Engineer: The target is a putative acetyltransferase from Bacillota, with this sequence: MINLKEGNNKFYLGDNENDIKAEVTYINSSNNTLILNHTFVSKELRGQKIGAQLVKRVVDYARENNKKIIPQCWFADDEFKAHKEYEDVLAK

The starting nanobody is: QLQLVESGGGLVQAGGSLRLSCTASGSAYVMGWFRQGPGKEREFVAVIVVSTGRTNYVDSVKGRFTISRDNAKNTLYLQMNSLKSEDTAVYYCAASEEYSEDMDYWGKGTRVTVSS

Backbone model:
Amino acid sequence: MINLKEGNNKFYLGDNENDIKAEVTYINSSNNTLILNHTFVSKELRGQKIGAQLVKRVVDYARENNKKIIPQCWFADDEFKAHKEYEDVLAK
Amino acid sequence: QLQLVESGGGLVQAGGSLRLSCTASGSAYVMGWFRQGPGKEREFVAVIVVSTGRTNYVDSVKGRFTISRDNAKNTLYLQMNSLKSEDTAVYYCAASEEYSEDMDYWGKGTRVTVSS
């Protein structure tokens, strides 16, 4: 598992938030829901399944904090379809 | 370099149907449709993961639009039913060589106008 840094409403790879090589972002909702709205993986990092690991990190965060996820971006939505084990944090 | 050519746009009355086509010059991992309405940013509409056949849609088109692909013709389709005025946009075919949200290749777009 890659070692993702925590930022402001995101998890990322990079030296800092001004030099991001990969990231997943979310929006906090007033009903204990995270809206997972974007993923990005730079071309130099492709082929390493980093996109999937970014989504998993948000899933882990939601579990730790008793949150649910709306997978708004299509990549996250597809990951939730591919991973039945994420259903515990899927917002209904 | 993958080339994408859309066709099938036009003028249609609200409640009507239209089918968009996109012919690709080669293979892709992910193919999809995006749209840009007047004065709006480009938005995701639908995607298909080629190897698995899994599809994903923006909520506003679920139950109305269907993305599909004809492997023999290397052609992507978007069947648009129950069209609404808010569906008026330039529709873009897009593709990626990798399993990624970010698209590498874009067509020039085809215009869909939905009249009331």
């Amino acid at each position: 598992m890659i070692n993702l840094k925590e930022g402001n409403n995101k998890f990322y790879l990079g030296d800092n938030e001004n030099d991001i090589k990969a990231e997943v972002t979310y929006i906090n909702s007033s009903n204990n829901t995270l809206i997972l709205n974007h993923t990005f993986v730079s071309k130099e990092l492709r082929g390493q399944k980093i996109g999937a690991q970014l989504v998993k990190r948000v899933v882990d965060y939601a579990r730790e904090n008793n949150k649910k996820i709306i997978p708004q971006c299509w990549f996250a939505d597809d990951e939730f379809k591919a991973h039945k084990e994420y259903e515990d944090v899927l917002a209904k | 370099q993958l080339q994408l050519v859309e066709s099938g746009g036009g003028l249609v009355q609200a409640g009507g149907s239209l089918r968009l086509s996109c012919t690709a010059s080669g293979s892709a991992y992910v193919m999809g449709w995006f749209r840009q309405g007047p004065g709006k940013e480009r938005e995701f509409v639908a995607v298909i993961v080629v190897s698995t056949g899994r599809t994903n849609y923006v909520d506003s088109v679920k139950g109305r639009f269907t993305i599909s692909r004809d492997n023999a013709k290397n052609t992507l389709y978007l069947q648009m039913n129950s069209l609404k005025s808010e569906d008026t946009a330039v529709y873009y075919c897009a593709a990626s060589e990798e399993y990624s949200e970010d698209m590498d290749y874009w067509g020039k777009g085809t215009r869909v106008t939905v009249s009331s």

Analyst: All structures and binding effects here are computed predictions, with no experimental test behind them.

Engineer: Numbering each chain sequentially, the first design changes binder asparagine 56 to lysine, at the end of CDR2. What happens?

Analyst: It is expected to hurt badly. Asn56 hydrogen bonds to target Asp78 and Lys81 on a helix, while the lysine version has no reliable placement on the target. A longer, positive side chain may lose those bonds and repel Lys81.

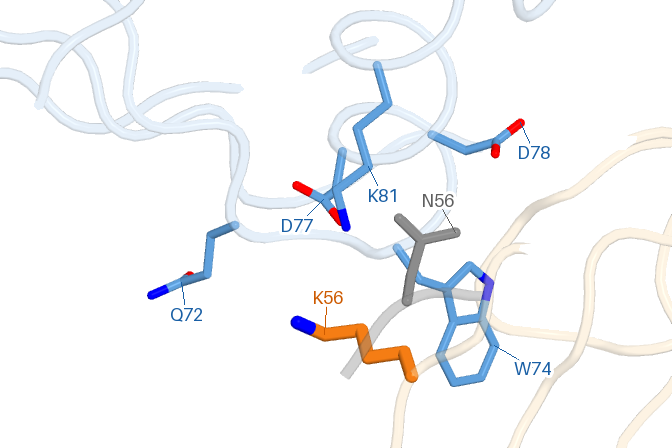
Binder asparagine 56 to lysine, with the old side chain in gray, the new one in orange, and target residues including Asp78 and Lys81 in blue. The close-ups each come from a single predicted structure, whose polar contacts are dashed; a bond that most other predictions lack is treated as absent in the text.

Engineer: What about the opposite charge, asparagine 56 to glutamate?

Analyst: That is also expected to hurt greatly, with no dependable bound arrangement to replace the hydrogen bonds. Since both charges fare poorly, the target's acidic Asp78 and basic Lys81 probably suit a short, neutral amide that can both donate and accept.

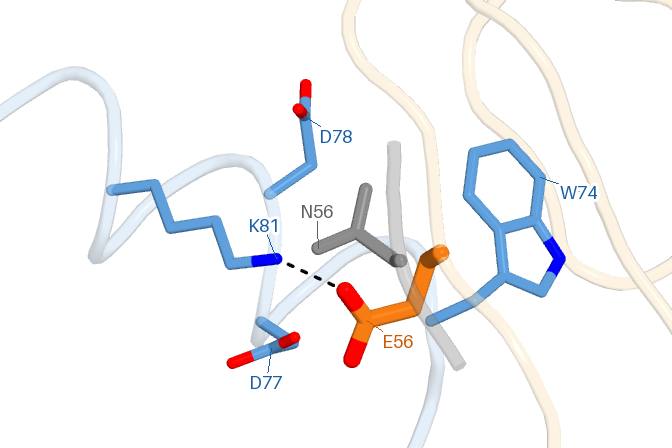
Binder asparagine 56 to glutamate, beside target Asp77, Asp78 and Lys81.

Engineer: In the binder's CDR3, how does glutamate 101 to arginine fare?

Analyst: Severe harm is expected. Glu101 hydrogen bonds to the side chain and backbone of target Thr39, on a strand, and rests against Cys73, Trp74 and Phe75. With arginine, the complex becomes uncertain, plausibly because its bulkier side chain donates hydrogen bonds where glutamate accepts them.

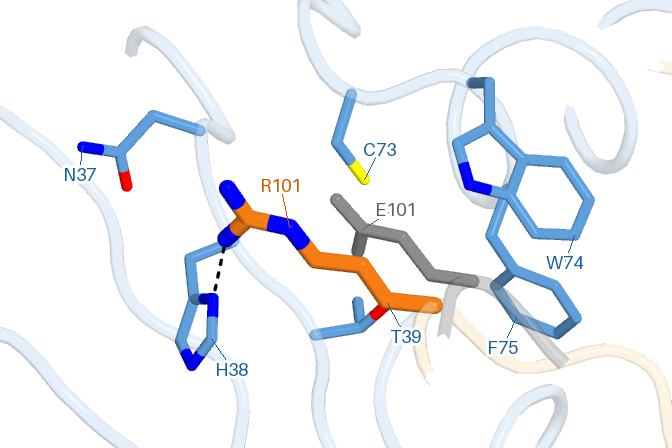
Binder glutamate 101 to arginine, with target Thr39, Cys73, Trp74 and Phe75.

Engineer: And valine 49 to serine, in CDR2?

Analyst: This mutation is expected to hurt a great deal. Val49 only grazes target Asp78, yet the serine design cannot be placed with confidence. That faint contact does not explain the loss, though valine might support the shape of the binder's loop.

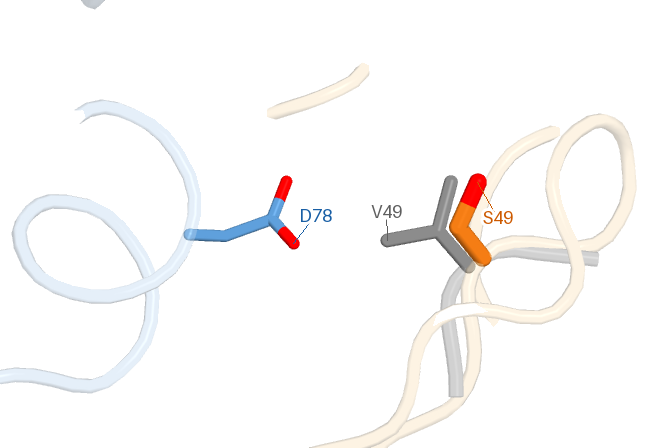
Binder valine 49 to serine, near target Asp78.

Engineer: What does serine 100 to glutamine do in CDR3?

Analyst: It is expected to help greatly, and this design becomes the parent sequence. Ser100 only brushes target Arg46, Trp74 and Phe75, whereas Gln100 lies against Arg46 in a target loop. Elsewhere, binder Glu101 gains a backbone hydrogen bond to target Trp74, and binder Tyr99 loses its packing against target Asp78. Glutamine's longer reach may seat CDR3 better.

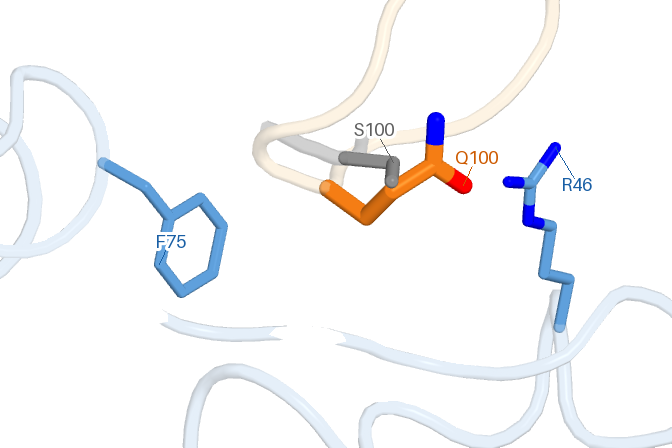
Binder serine 100 to glutamine, with target Arg46 and Phe75.

Engineer: With Gln100 carried forward, what follows from arginine 54 to leucine in CDR2?

Analyst: The change is expected to hurt sharply. Arg54 sits against target Asp78 and forms a salt bridge with it, while the leucine design finds no convincing fit. Leucine cannot pair with an acidic group, which likely accounts for the loss.

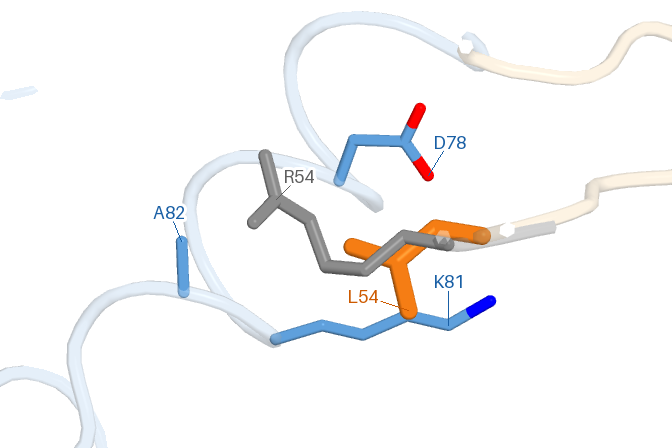
Binder arginine 54 to leucine, beside target Asp78, Lys81 and Ala82.

Engineer: Back in CDR3, what about glutamate 101 to isoleucine?

Analyst: Predicted binding suffers heavily. Ile101 touches target Thr39, Phe40 and Phe75 and keeps the backbone hydrogen bond to Trp74, but glutamate's hydrogen bonds to Thr39 and its packing against Cys73 and Trp74 disappear. The new nonpolar contacts seem a poor substitute.

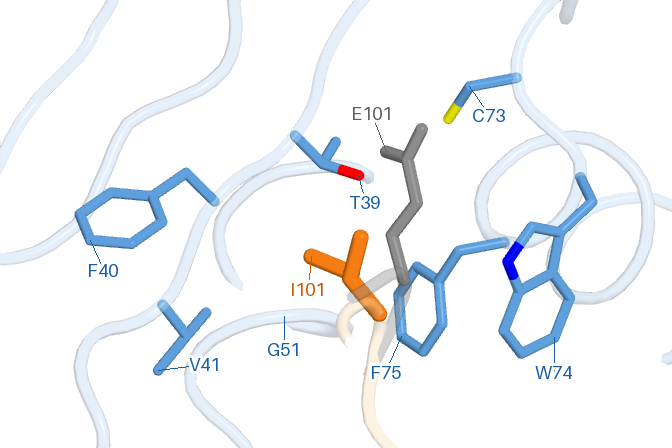
Binder glutamate 101 to isoleucine, among target Thr39, Phe40, Trp74 and Phe75.

Engineer: How does threonine 55 to alanine, in CDR2, compare?

Analyst: It is expected to make little difference, so the parent sequence keeps threonine. Either residue hydrogen bonds to target Lys81 through its own backbone, which is presumably why trimming the side chain is tolerated.

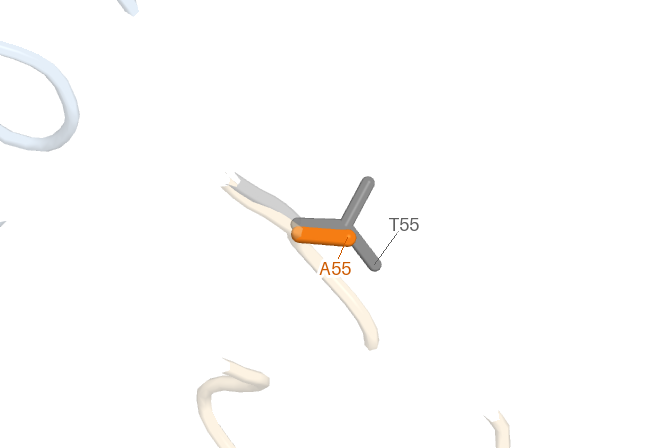
Binder threonine 55 to alanine, with no target residue close enough to be drawn.

Engineer: What comes of methionine 103 to leucine in CDR3?

Analyst: This one is expected to help, and Leu103 joins Gln100 in the parent sequence. Met103 packs against target Trp74, while leucine scarcely reaches it, so the contacts do not explain the gain. A shorter, less flexible side chain may simply fit the binder's loop better.

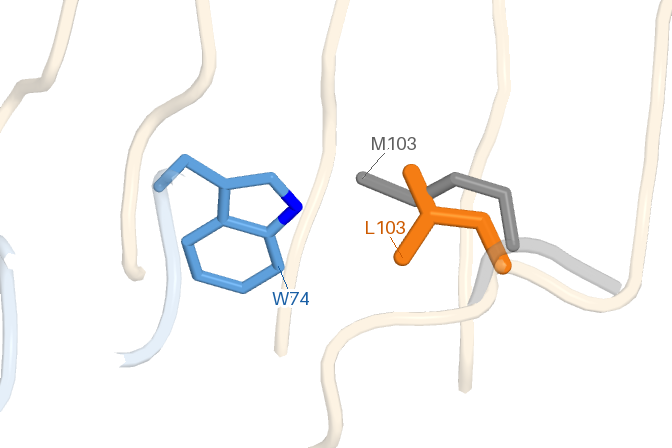
Binder methionine 103 to leucine, next to target Trp74.

Engineer: And glutamine 100 to leucine, in the same loop?

Analyst: The expected effect is neutral, and Gln100 stays. Leucine keeps the contact with target Arg46 and adds Val41. Binder Glu98 gains a hydrogen bond to the target's Gly47 backbone, binder Tyr99 regains packing against target Asp78, and binder Glu101 loses packing against target Trp74. As glutamine and leucine do similarly well, reach beyond serine's may matter more here than polarity.

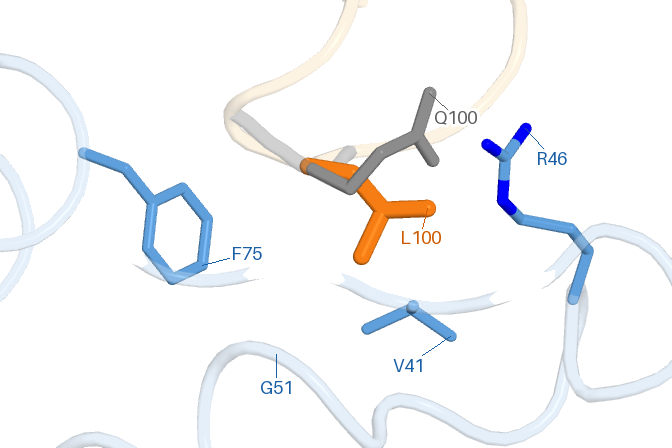
Binder glutamine 100 to leucine, with target Val41, Arg46 and Phe75.

Engineer: At the start of CDR2, what does valine 47 to phenylalanine do?

Analyst: It is expected to hurt severely. Val47 lies against target Trp74, as do binder Val30 and Phe44, but phenylalanine leaves no trustworthy model of the complex. Its ring probably crowds the space that the tryptophan occupies.

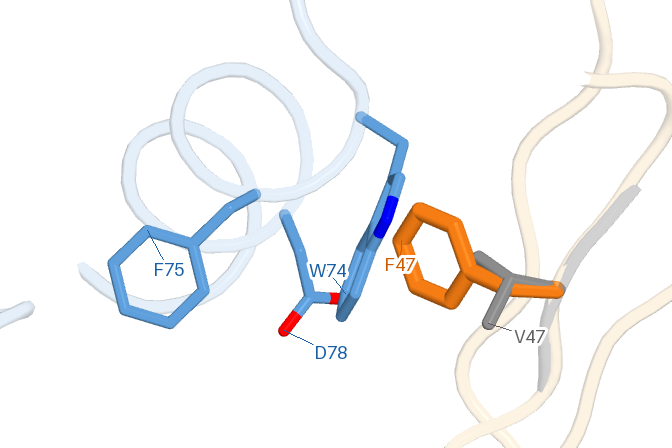
Binder valine 47 to phenylalanine, laid onto the earlier design's pose, with target Trp74, Phe75 and Asp78.

Engineer: How does the binder take glutamate 101 to leucine?

Analyst: Leucine is expected to hurt. It retains the packing against target Cys73, Trp74 and Phe75 and the backbone bond to Trp74, and adds contact with His38, but loses the hydrogen bonds to Thr39. Filling the space apparently provides only part of what glutamate offers.

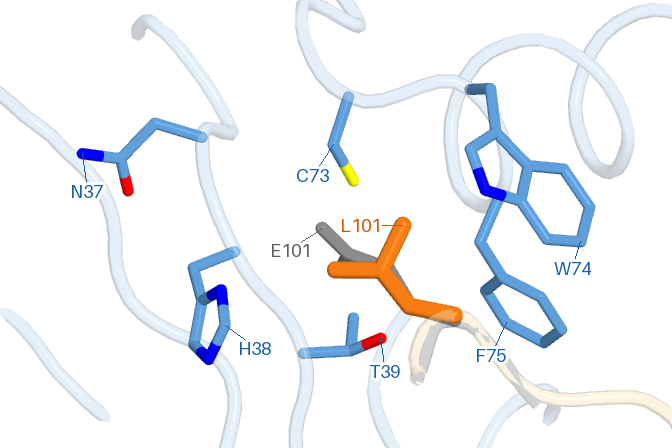
Binder glutamate 101 to leucine, among target His38, Thr39, Cys73, Trp74 and Phe75.

Engineer: And an aromatic residue there, glutamate 101 to tyrosine?

Analyst: That is expected to hurt considerably. Tyr101 still meets target Cys73, Trp74 and Phe75, but the bonds to Thr39 and the backbone bond to Trp74 are gone. Its hydroxyl, held on a large, rigid ring, seems unable to stand in for the carboxylate.

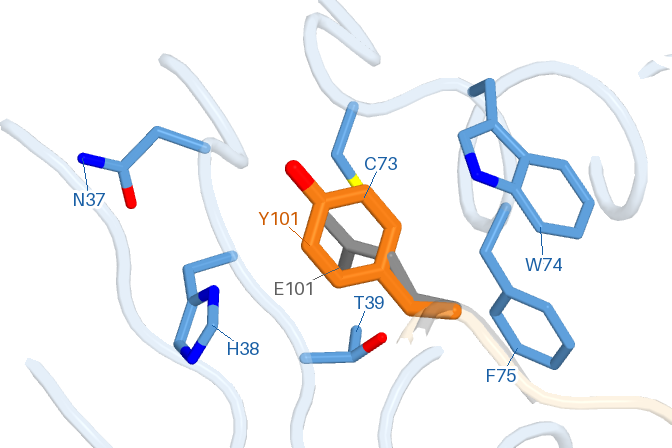
Binder glutamate 101 to tyrosine, with target Thr39, Cys73, Trp74 and Phe75.

Engineer: Nearby in CDR3, what is the effect of tyrosine 99 to glycine?

Analyst: A large loss in binding is expected. Tyr99 packs against target Phe75 and Glu79 and hydrogen bonds to Asp78 and Glu79, whereas glycine merely skims Phe75. Binder Glu101 also loses its bond to the side chain of target Thr39 and its packing against Trp74 and Phe75. New hydrogen bonds, from binder Glu98 to the target's Gly47 backbone and from binder Glu101 to target His38, do not make up for this. Tyrosine likely both grips the helix and steadies CDR3.

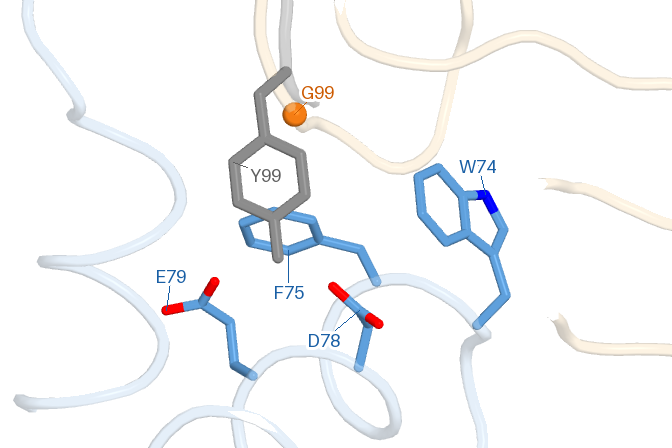
Binder tyrosine 99 to glycine, beside target Phe75, Asp78 and Glu79.

Engineer: What about its neighbor, glutamate 98 to serine?

Analyst: Serine is expected to help, and it enters the parent sequence. Glu98 rests against target Arg46, while Ser98 only lightly touches Arg46 and Gly47, and binder Gln100 gains contact with target Val41. The glutamate has no modeled salt bridge to that arginine, so shortening it may cost little and let the loop settle closer.

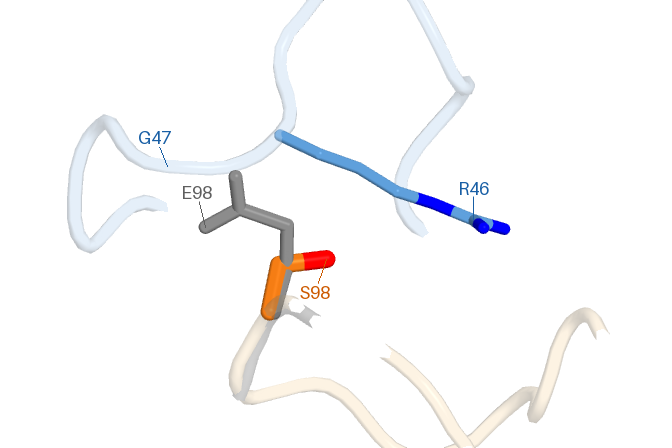
Binder glutamate 98 to serine, near target Arg46 and Gly47.

Engineer: Returning to CDR2, how does valine 49 to proline fare?

Analyst: The mutation is expected to hurt. Proline, like valine, hardly meets target Asp78, but binder Arg54 shifts its packing from that residue to target Lys81 and Ala82, and binder Tyr99 stops packing against target Glu79. Together with the serine result, this suggests that Val49 helps position other binder side chains.

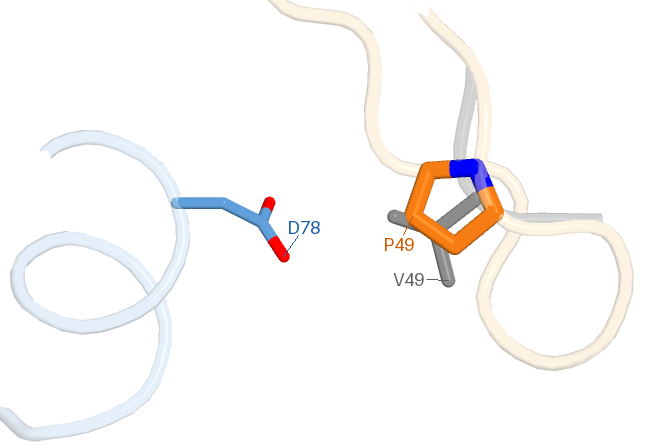
Binder valine 49 to proline, near target Asp78.

Engineer: In CDR1, what happens with valine 30 to tryptophan?

Analyst: It is expected to hurt badly. Val30 nestles against target Trp74, and with tryptophan in its place the binder has no well-defined position on the target. As at binder position 47, a large ring probably leaves too little room for Trp74.

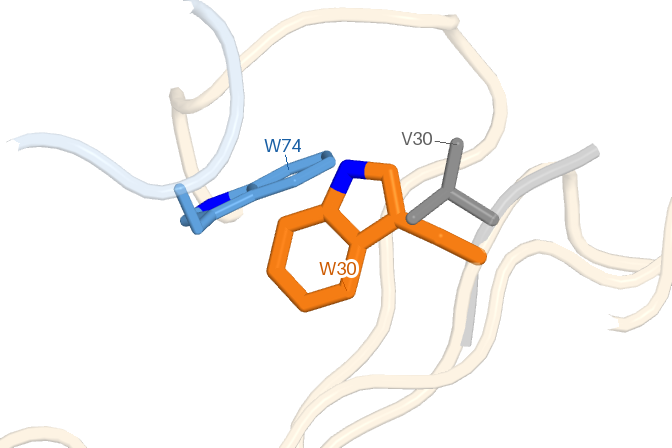
Binder valine 30 to tryptophan, next to target Trp74.

Engineer: Which design comes out best overall?

Analyst: The one combining serine 100 to glutamine, methionine 103 to leucine and glutamate 98 to serine. It is predicted to bind far better than the start, and its interface is modeled with confidence.

Its sequence is: QLQLVESGGGLVQAGGSLRLSCTASGSAYVMGWFRQGPGKEREFVAVIVVSTGRTNYVDSVKGRFTISRDNAKNTLYLQMNSLKSEDTAVYYCAASESYQEDLDYWGKGTRVTVSS

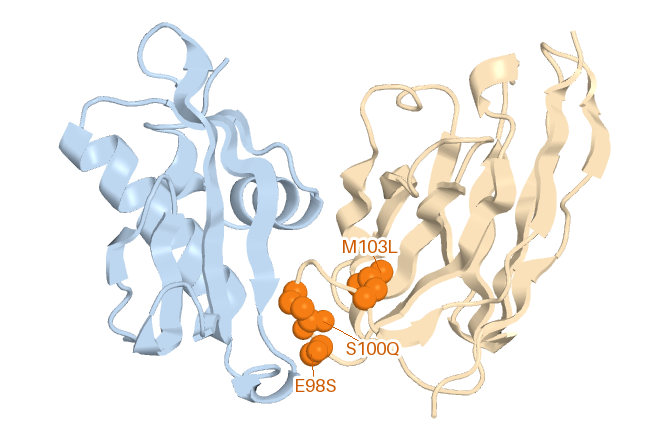
The whole final complex, with the target in pale blue, the binder in pale orange, and the side chains that differ from the start as orange spheres.

Engineer: What does this target want from a binder, then?

Analyst: The predictions favor a nonpolar surface for target Trp74, supplied by binder Val30, Phe44 and Val47, with positions 30 and 47 kept small. Along the same target helix, they favor a positive binder Arg54 for target Asp78, a neutral binder Asn56 bridging target Asp78 and Lys81, and binder Tyr99 to pack against target Phe75 and hydrogen bond to Asp78 and Glu79. Binder position 55 contributes through its backbone and tolerates alanine.

At the target's Thr39, the preferred partner is the hydrogen-bond-accepting carboxylate of binder Glu101, which outperforms arginine, isoleucine, leucine and tyrosine. Around target Arg46, the favored designs retain a salt bridge from binder Asp104, with glutamine or leucine at binder position 100 and a small serine at 98. Leucine at binder position 103 and valine at 49 are also preferred, despite little direct contact.

On the binder, the predictions argue against large rings at 30 or 47, either charge at 56, serine or proline at 49, and giving up the charge of Arg54, the side chain of Tyr99 or the hydrogen bonds of Glu101.